# A helical minibinder against a Butyrivibrio DUF5666 protein

The target is a DUF5666 domain-containing protein from an unclassified Butyrivibrio, and the sequence shown may be one domain of it.

Target sequence: MIICGRVEGKIIVADNTVMYNVLQGQEKHHVRSVGRQAAKDAIFLREGQSIEVQGSTEDKMLLAQESKIDIRRIKSGE

Starting minibinder, 79 residues: SSEEEEEEESSFLESENAQEVYEALKEAIEELREYYKESGDKEIFLEFLERIKKFYRRQAKYFSEEQIEELERMFEEAQ

Predicted starting complex, target first:
Amino acid sequence: MIICGRVEGKIIVADNTVMYNVLQGQEKHHVRSVGRQAAKDAIFLREGQSIEVQGSTEDKMLLAQESKIDIRRIKSGE
Amino acid sequence: SSEEEEEEESSFLESENAQEVYEALKEAIEELREYYKESGDKEIFLEFLERIKKFYRRQAKYFSEEQIEELERMFEEAQ
């Protein structure tokens, strides 16, 4: 499953896990990552950021296997 | 008051995962350097370099001396 959207809300980093939400249109996706991906997410994720996440659905959450994080500037007012 | 409240990083790394986190830090530095080479955006580069350093400092007690030396060398070369 692949989703594309913007990171919405607070990014939670705990217990070798990163959890966050991705807003795609009006759909809110709950995403988590673990291990090496979580370390990269802890570093690069920011609220409001464009992201593409590929993963598998587990317990109504998306377990991220790979993420394309757009680290370019987040423009205000758009 | 000047107190810091950053609860999300207090228990991230366990000793079992130290090697994976070390490799992730190296990869993050390399990816950020490639981004800078392609974009020329020094402000984004410096912002995320500081985020990598902050994350590293919280995890450093779990790394070997050799891993620390390598990461510190990479930080110096990136600046």
């Amino acid at each position: 499953m692949i989703i594309c959207g913007r990171v919405e809300g607070k990014i939670i980093v705990a217990d070798n896990t990163v959890m966050y939400n991705v807003l795609q249109g009006q759909e809110k996706h709950h995403v988590r990552s673990v291990g090496r991906q979580a370390a990269k997410d802890a570093i690069f994720l920011r609220e409001g950021q464009s992201i593409e996440v590929q993963g598998s659905t587990e317990d109504k959450m998306l377990l991220a296997q790979e993420s394309k994080i757009d680290i370019r500037r987040i423009k205000s007012g758009e | 008051s000047s107190e810091e409240e950053e609860e999300e990083e207090s228990s991230f790394l366990e000793s079992e995962n130290a090697q994976e986190v070390y490799e992730a830090l190296k990869e993050a530095i390399e990816e950020l350097r490639e981004y800078y080479k392609e974009s020329g955006d020094k402000e984004i580069f410096l912002e995320f370099l500081e985020r990598i350093k902050k994350f590293y400092r919280r995890q450093a007690k779990y790394f070997s001396e050799e891993q620390i030396e390598e990461l510190e060398r990479m930080f110096e070369e990136a600046q």

The site centres on a target helix that presents the basic Arg36 and Lys40 beside a nonpolar patch of Ala39, Ala42, Ile43 and Phe44. Target loops flank it, with Asp15 and Asn16 on one side and Arg46 and Ile71 on the other. The binder's first helix lies near target Asn16, its second offers glutamates to the basic pair, and its third covers much of the nonpolar patch.

All structures here are computed, and every verdict on binding comes from a prediction, not a measurement. Each candidate adds binder mutations to the parent, the best design so far, and is compared with it.

## Charged side chains around the site

The first candidate carries E27R and D41Y, and the predicted effect on affinity is strongly detrimental. In the parent, binder Glu27 forms salt bridges with target Arg36 and Lys40, and binder Asp41 pairs with target Arg73. The mutant cannot be placed reliably on the target. Removing both acids and facing a basic patch with arginine is a plausible cause, though neither mutation is isolated.

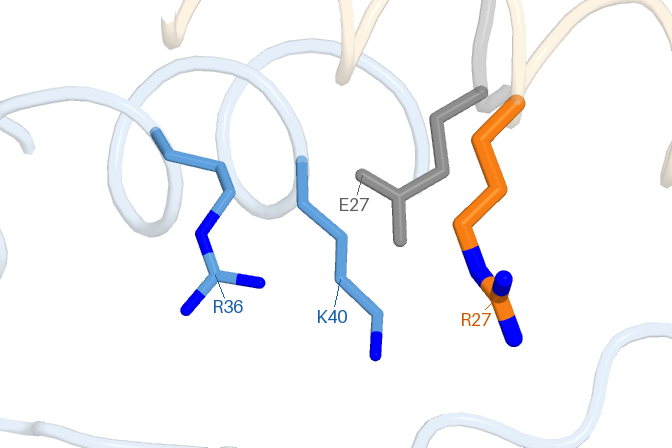
E27R beside target Arg36 and Lys40, with the old side chain in gray, the new one in orange and target residues in blue. In every panel, a dashed line is a polar contact in that particular model; the description keeps to bonds found in a majority of the models.

E8R, A24R and E47Y, placed in the parent, shift predicted binding very unfavorably. Binder Ala24 only grazes the target, whereas Arg24 presses its positive charge against target Arg36 and Lys40, and binder Glu27 loses its bridge to that lysine. Binder Tyr47 trades a salt bridge with target Arg46 for packing, while position 8 makes no lasting contact. Repulsion at position 24 is the likeliest culprit.

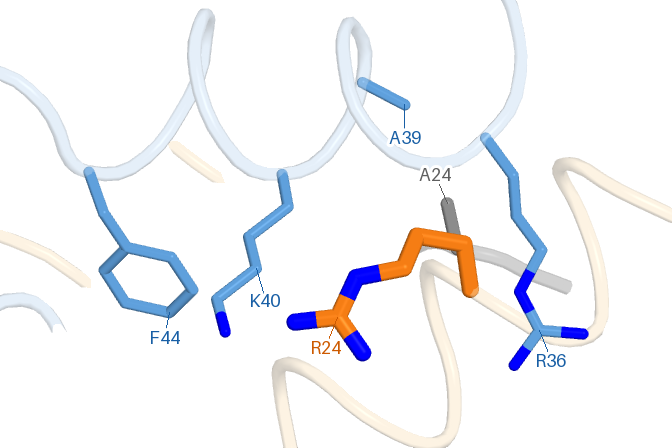
A24R with target Arg36, Ala39, Lys40 and Phe44.

With E14T and E47F present, the binder's hold is predicted to tighten. Binder Phe47, on the third helix, lies against target Arg46 in place of the salt bridge, and loop position 14 has no steady partner before or after. A ring can pack well on the long, flat-tipped arginine side chain, which may explain the gain, although the pair shares the credit. Both mutations are carried forward.

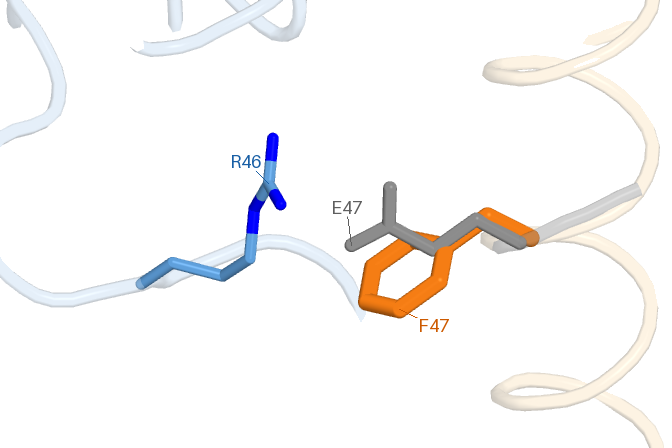
E47F beside target Arg46.

## The nonpolar face of the target helix

A24G with F48Y seems, in the model, to help binding. Binder Tyr48 keeps the phenylalanine's contacts with target Phe44, Arg46 and Ile71, adds Ile43 and hydrogen-bonds to target Gln49. Binder Gly24 gives up the packing on target Arg36 that alanine makes in this parent, while binder Asn17, Glu27 and Leu32 settle against target Asn16, Lys40 and Phe44, respectively. The hydroxyl may anchor the ring as glycine lets the second helix approach. Both mutations join the parent.

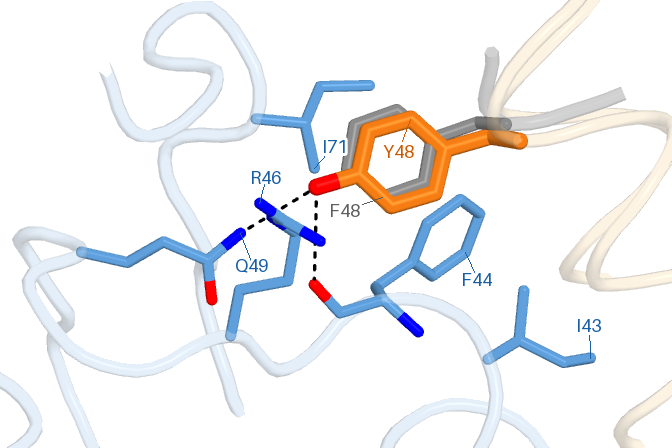
F48Y among target Ile43, Phe44, Arg46, Gln49 and Ile71.

For A28P with E31S, the expectation is much weaker binding. Binder Ala28 rests on target Phe44 and binder Glu31 pairs with target Lys40, but the mutant has no dependable bound arrangement. Proline lacks the backbone hydrogen that a helix needs, so it probably distorts the second helix just as serine removes a charge.

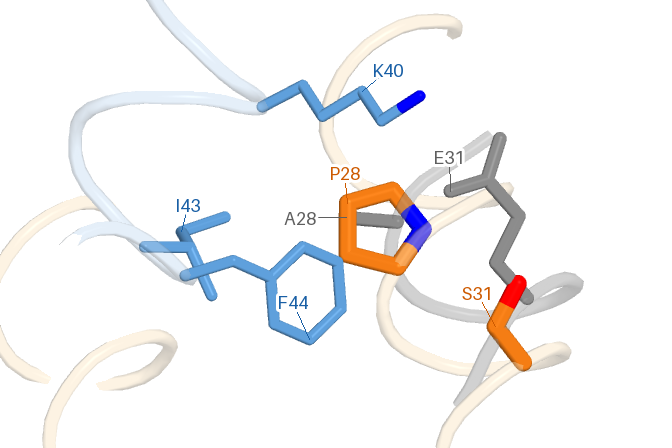
A28P and E31S with target Lys40, Ile43 and Phe44.

E9F, F55L and Q59A add up to a predicted improvement. Binder Phe9 reaches target Ala42, where glutamate had no lasting partner. Binder Leu55 keeps only target Ile43 from the wider footprint of phenylalanine, and position 59 stays out of contact. Binder Ser11 also gains a backbone hydrogen bond with target Asp15, and binder Phe12 meets target Thr17, suggesting that the first helix seats more closely. All three mutations pass into the parent.

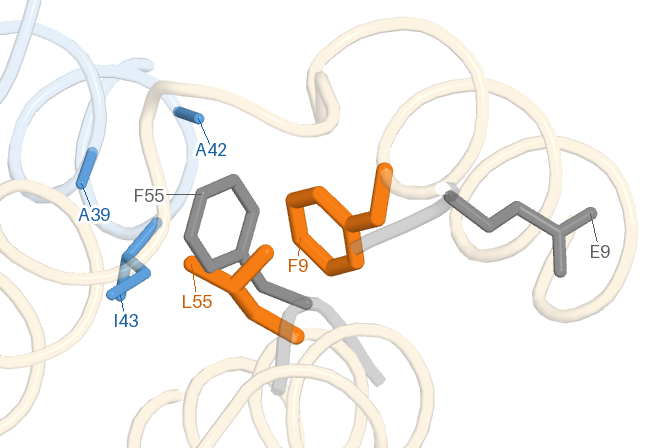
F55L and E9F with target Ala39, Ala42 and Ile43.

## Along the binder's second helix

For N17G, E30V and Y35F, little effect on affinity is expected. Binder Gly17 loses the asparagine's hydrogen bond to target Asn16, binder Phe35 keeps target Ile71 but not Arg72, and position 30 remains off the interface. A new hydrogen bond from binder Glu20 to the backbone of target Arg36 may compensate. A tie leaves the parent in place.

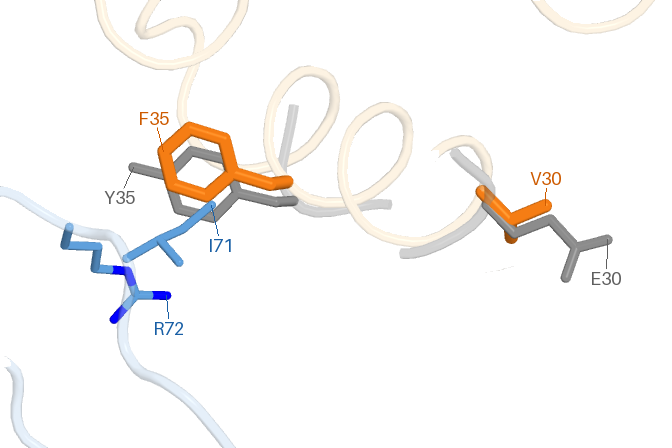
Y35F and E30V, shown with target Ile71 and Arg72.

Introducing A28I and E31Y moves computed binding sharply downward. Binder Ile28 touches target Ala39, Lys40 and Ile43 as well as Phe44, and binder Tyr31 abandons the salt bridge for target Phe44 and Ile71. Binder Leu32 meanwhile loses its contact with target Phe44. The added bulk may wedge apart helices that already fit, so wider contact need not mean better packing.

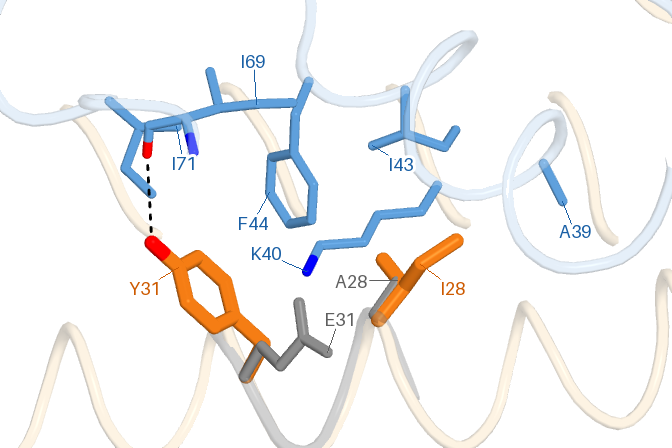
A28I and E31Y with target Ala39, Lys40, Ile43, Phe44 and Ile71.

Given only N17G and Y35F, the modelled hold stays about the same. Binder Phe35 here retains both target Ile71 and Arg72, and the lost bond to target Asn16 is again accompanied by a new one from binder Glu20. Neither the asparagine's amide nor the tyrosine's hydroxyl appears essential.

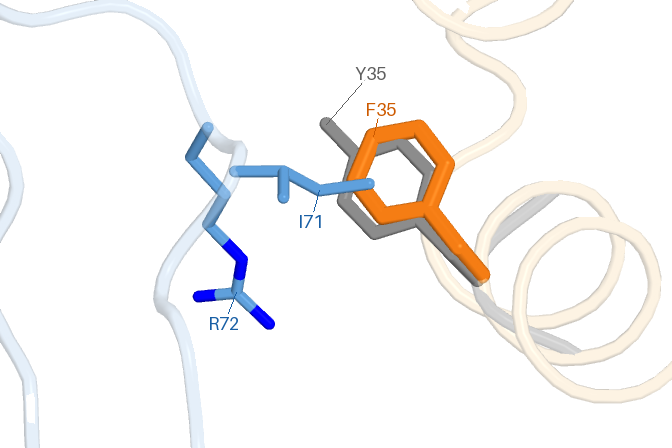
Y35F beside target Ile71 and Arg72.

## The third helix and the target backbone

E43M with R51H appears to hurt predicted binding badly. Binder position 43 has no steady contact in either form. Binder Arg51, however, hydrogen-bonds to the backbone of target Ala42 and Ile43, while histidine merely rests on that isoleucine. Arginine's reach to the backbone probably outweighs the cost of lying near the like charge of target Arg46.

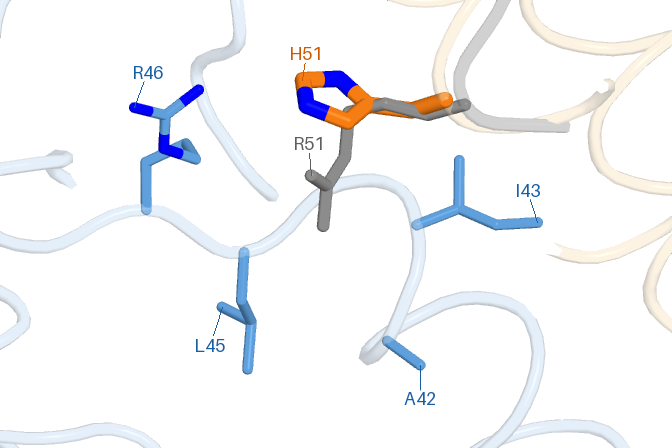
R51H with target Ala42, Ile43, Leu45 and Arg46.

F12H, Y48M and I52L are expected to weaken binding greatly. Binder Phe12 nestles among target Val13, Asn16, Thr17, Ala38 and Ala39, whereas the more polar histidine holds none of them, and neighbouring hydrogen bonds to the target loop vanish. Binder Met48 loses the bonds to target Gln49 and the Phe44 backbone. Binder Leu52 still meets target Ile43, so suspicion falls on the two aromatic replacements.

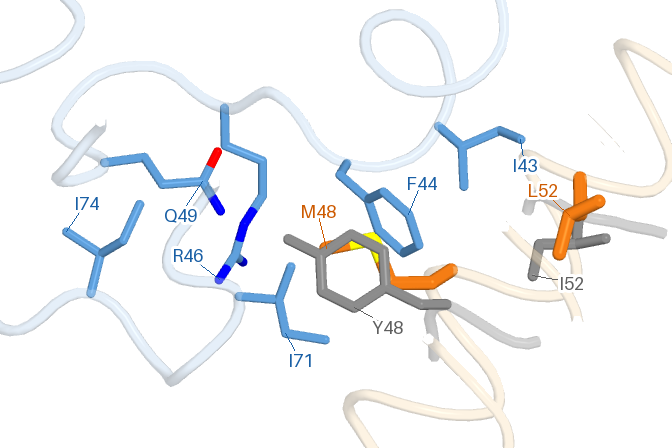
Y48M and I52L with target Ile43, Phe44, Arg46, Gln49 and Ile71.

D41S with R51Y amounts to a predicted setback. Binder position 41 is disengaged both in this parent and in the mutant. Binder Tyr51 leans on target Arg46 without the arginine's backbone bonds, and binder Tyr48 loses both that target arginine and its bond to the target's Phe44 backbone. The new ring may be displacing its neighbour.

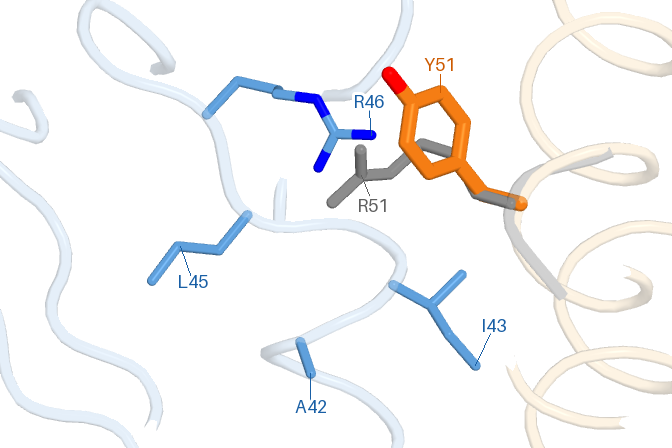
R51Y with target Ala42, Ile43, Leu45 and Arg46.

## The flanking loops

From Y35F, K37R and I44V, no real effect on affinity is predicted. The shorter binder Val44 keeps target Ile71 but no longer reaches Ile74. Binder Phe35 packs as tyrosine does, and position 37 has no partner. This edge seems to tolerate a small loss of nonpolar surface.

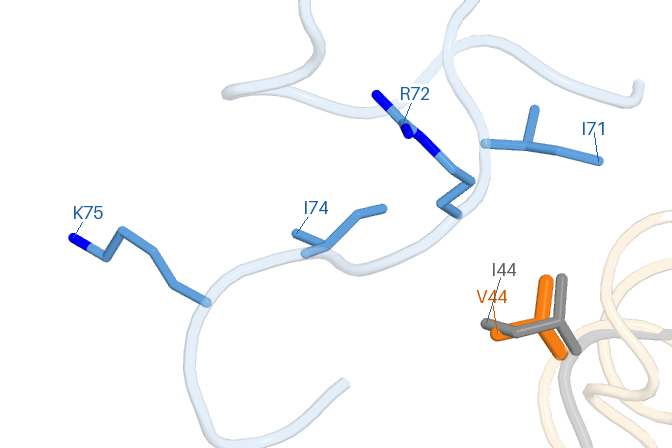
I44V with target Ile71, Arg72, Ile74 and Lys75.

Adding N17G, Y35F and A60I to the parent leaves computed binding roughly where it was. Binder Gly17 again loosens contact with target Asn16, but binder Thr14 now hydrogen-bonds to it, perhaps as a substitute. Binder Phe35 keeps only target Ile71, and position 60 stays clear of the target.

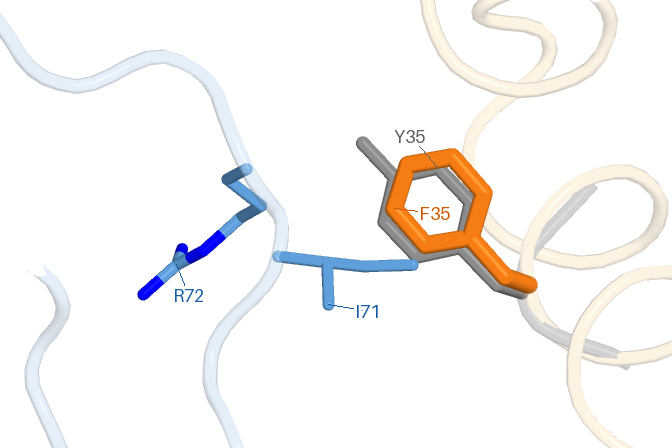
Y35F with target Ile71 and Arg72.

With E20A, A28S and Y35F in place, the binder's grip is predicted to hold. Binder Ala20 still touches target Gly35, binder Ser28 target Phe44, and binder Phe35 target Ile71. Serine is close to alanine in size, which supports the idea that position 28 needs a small residue that leaves the helix intact.

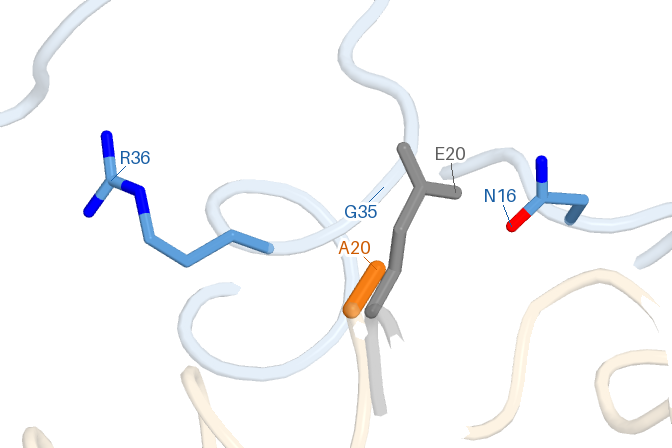
E20A with target Asn16, Gly35 and Arg36.

## Around target Ile43, Phe44 and Ile71

F9W, E31Q and L55G together seem not to matter for modelled binding. Binder Trp9 spreads from target Ala42 onto Ala39 and Ile43, possibly covering for binder Gly55, which loses the leucine's contact. Binder Gln31 gives up the salt bridge to target Lys40, so that bridge appears dispensable in this combination.

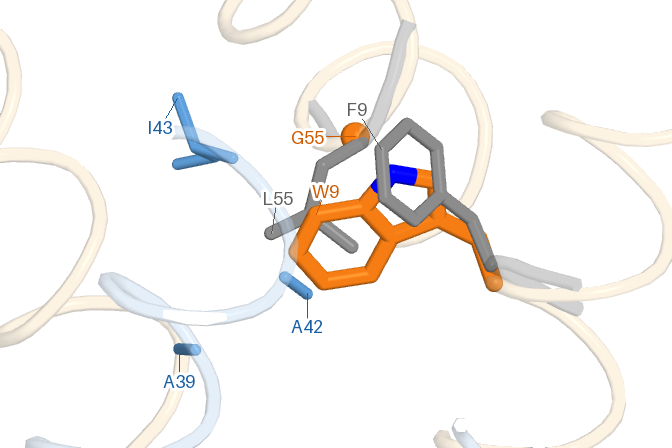
F9W and L55G with target Ala39, Ala42 and Ile43.

The forecast for L25I with Y35N is essentially unchanged binding. Binder position 25 loses only a glancing contact with target Ile43, and binder Asn35 stays on target Ile71 while releasing Arg72. An aromatic ring is apparently optional at position 35.

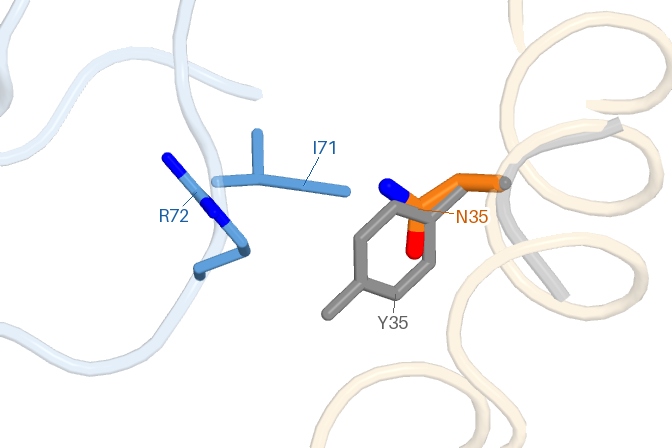
Y35N beside target Ile71 and Arg72.

E31K with R51H is, in sum, a large predicted setback. The binder docks differently: its Lys31 meets target Ile43 in place of Lys40, and its His51 only brushes target Phe44, with the backbone bonds gone. Charge reversal may contribute, but R51H also features in a large loss without it.

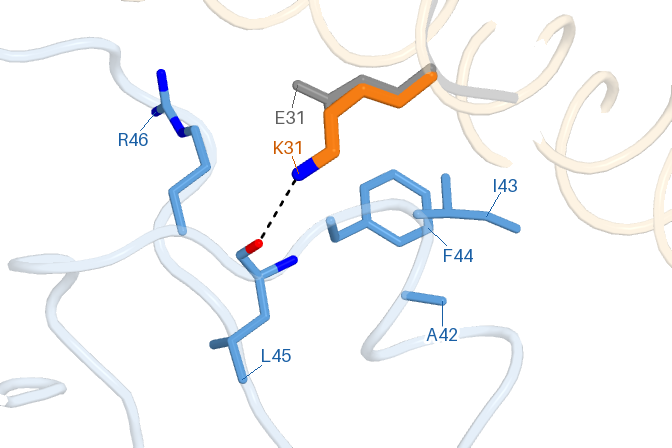
E31K, with the old binder laid onto the new pose, near target Ala42, Ile43, Phe44, Leu45 and Arg46.

For E20Q with Y48L, the computed effect on affinity is detrimental. Binder Gln20 keeps target Gly35 and adds Arg36. Binder Leu48 touches only target Phe44 and Ile74, with none of the tyrosine's hydrogen bonds, and binder Glu31 and Leu32 lose packing too. As with methionine, a nonpolar side chain alone seems insufficient at position 48.

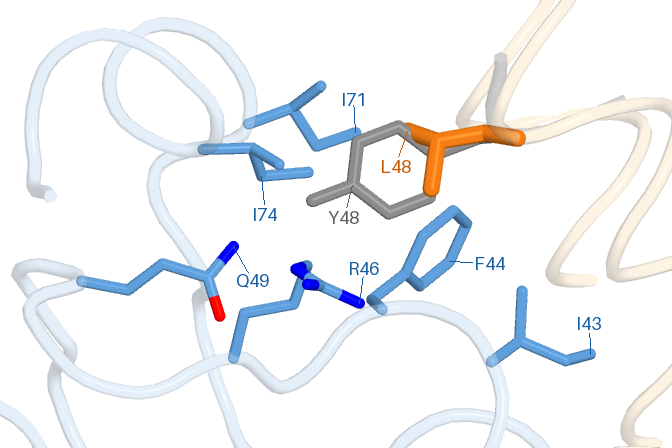
Y48L among target Ile43, Phe44, Arg46, Gln49, Ile71 and Ile74.

## The interface as a whole

The best design is the sixth candidate, which carries E9F, E14T, A24G, E47F, F48Y, F55L and Q59A. Its interface is confidently modelled, and it is predicted to bind far better than the starting design.

Final sequence: SSEEEEEEFSSFLTSENAQEVYEGLKEAIEELREYYKESGDKEIFLFYLERIKKLYRRAAKYFSEEQIEELERMFEEAQ

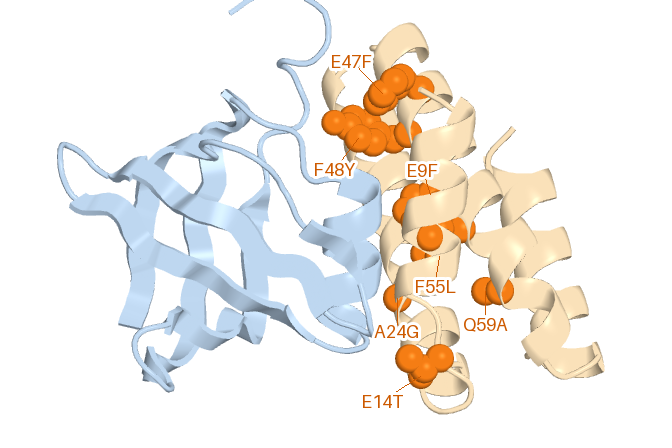
The final complex, with the target in pale blue, the binder in pale orange and side chains that differ from the start as orange spheres.

The predictions favor a binder that covers the target's nonpolar helix face and hydrogen-bonds around it. Because the mutations come in groups, individual roles remain inferences. Binder Tyr48 appears central, combining a ring against target Ile43 and Phe44 with a bond to target Gln49. Binder Arg51 supplies a long donor to the target backbone, and binder Phe12 a nonpolar ring between the target's helix and its Asn16 loop. Aromatic residues at binder positions 9 and 47 are favored against target Ala42 and Arg46. On the second helix, the preference is for small residues at 24 and 28 and an acid at 27, facing target Arg36 and Lys40.

Binder positions 17, 20 and 35 accept some variation, as does 55 when tryptophan occupies position 9. The predictions disfavor positive charge opposite the target's basic pair, proline or bulk at binder position 28, and replacements that give up the packing of binder Phe12 or the hydrogen bonds of binder Tyr48 and Arg51.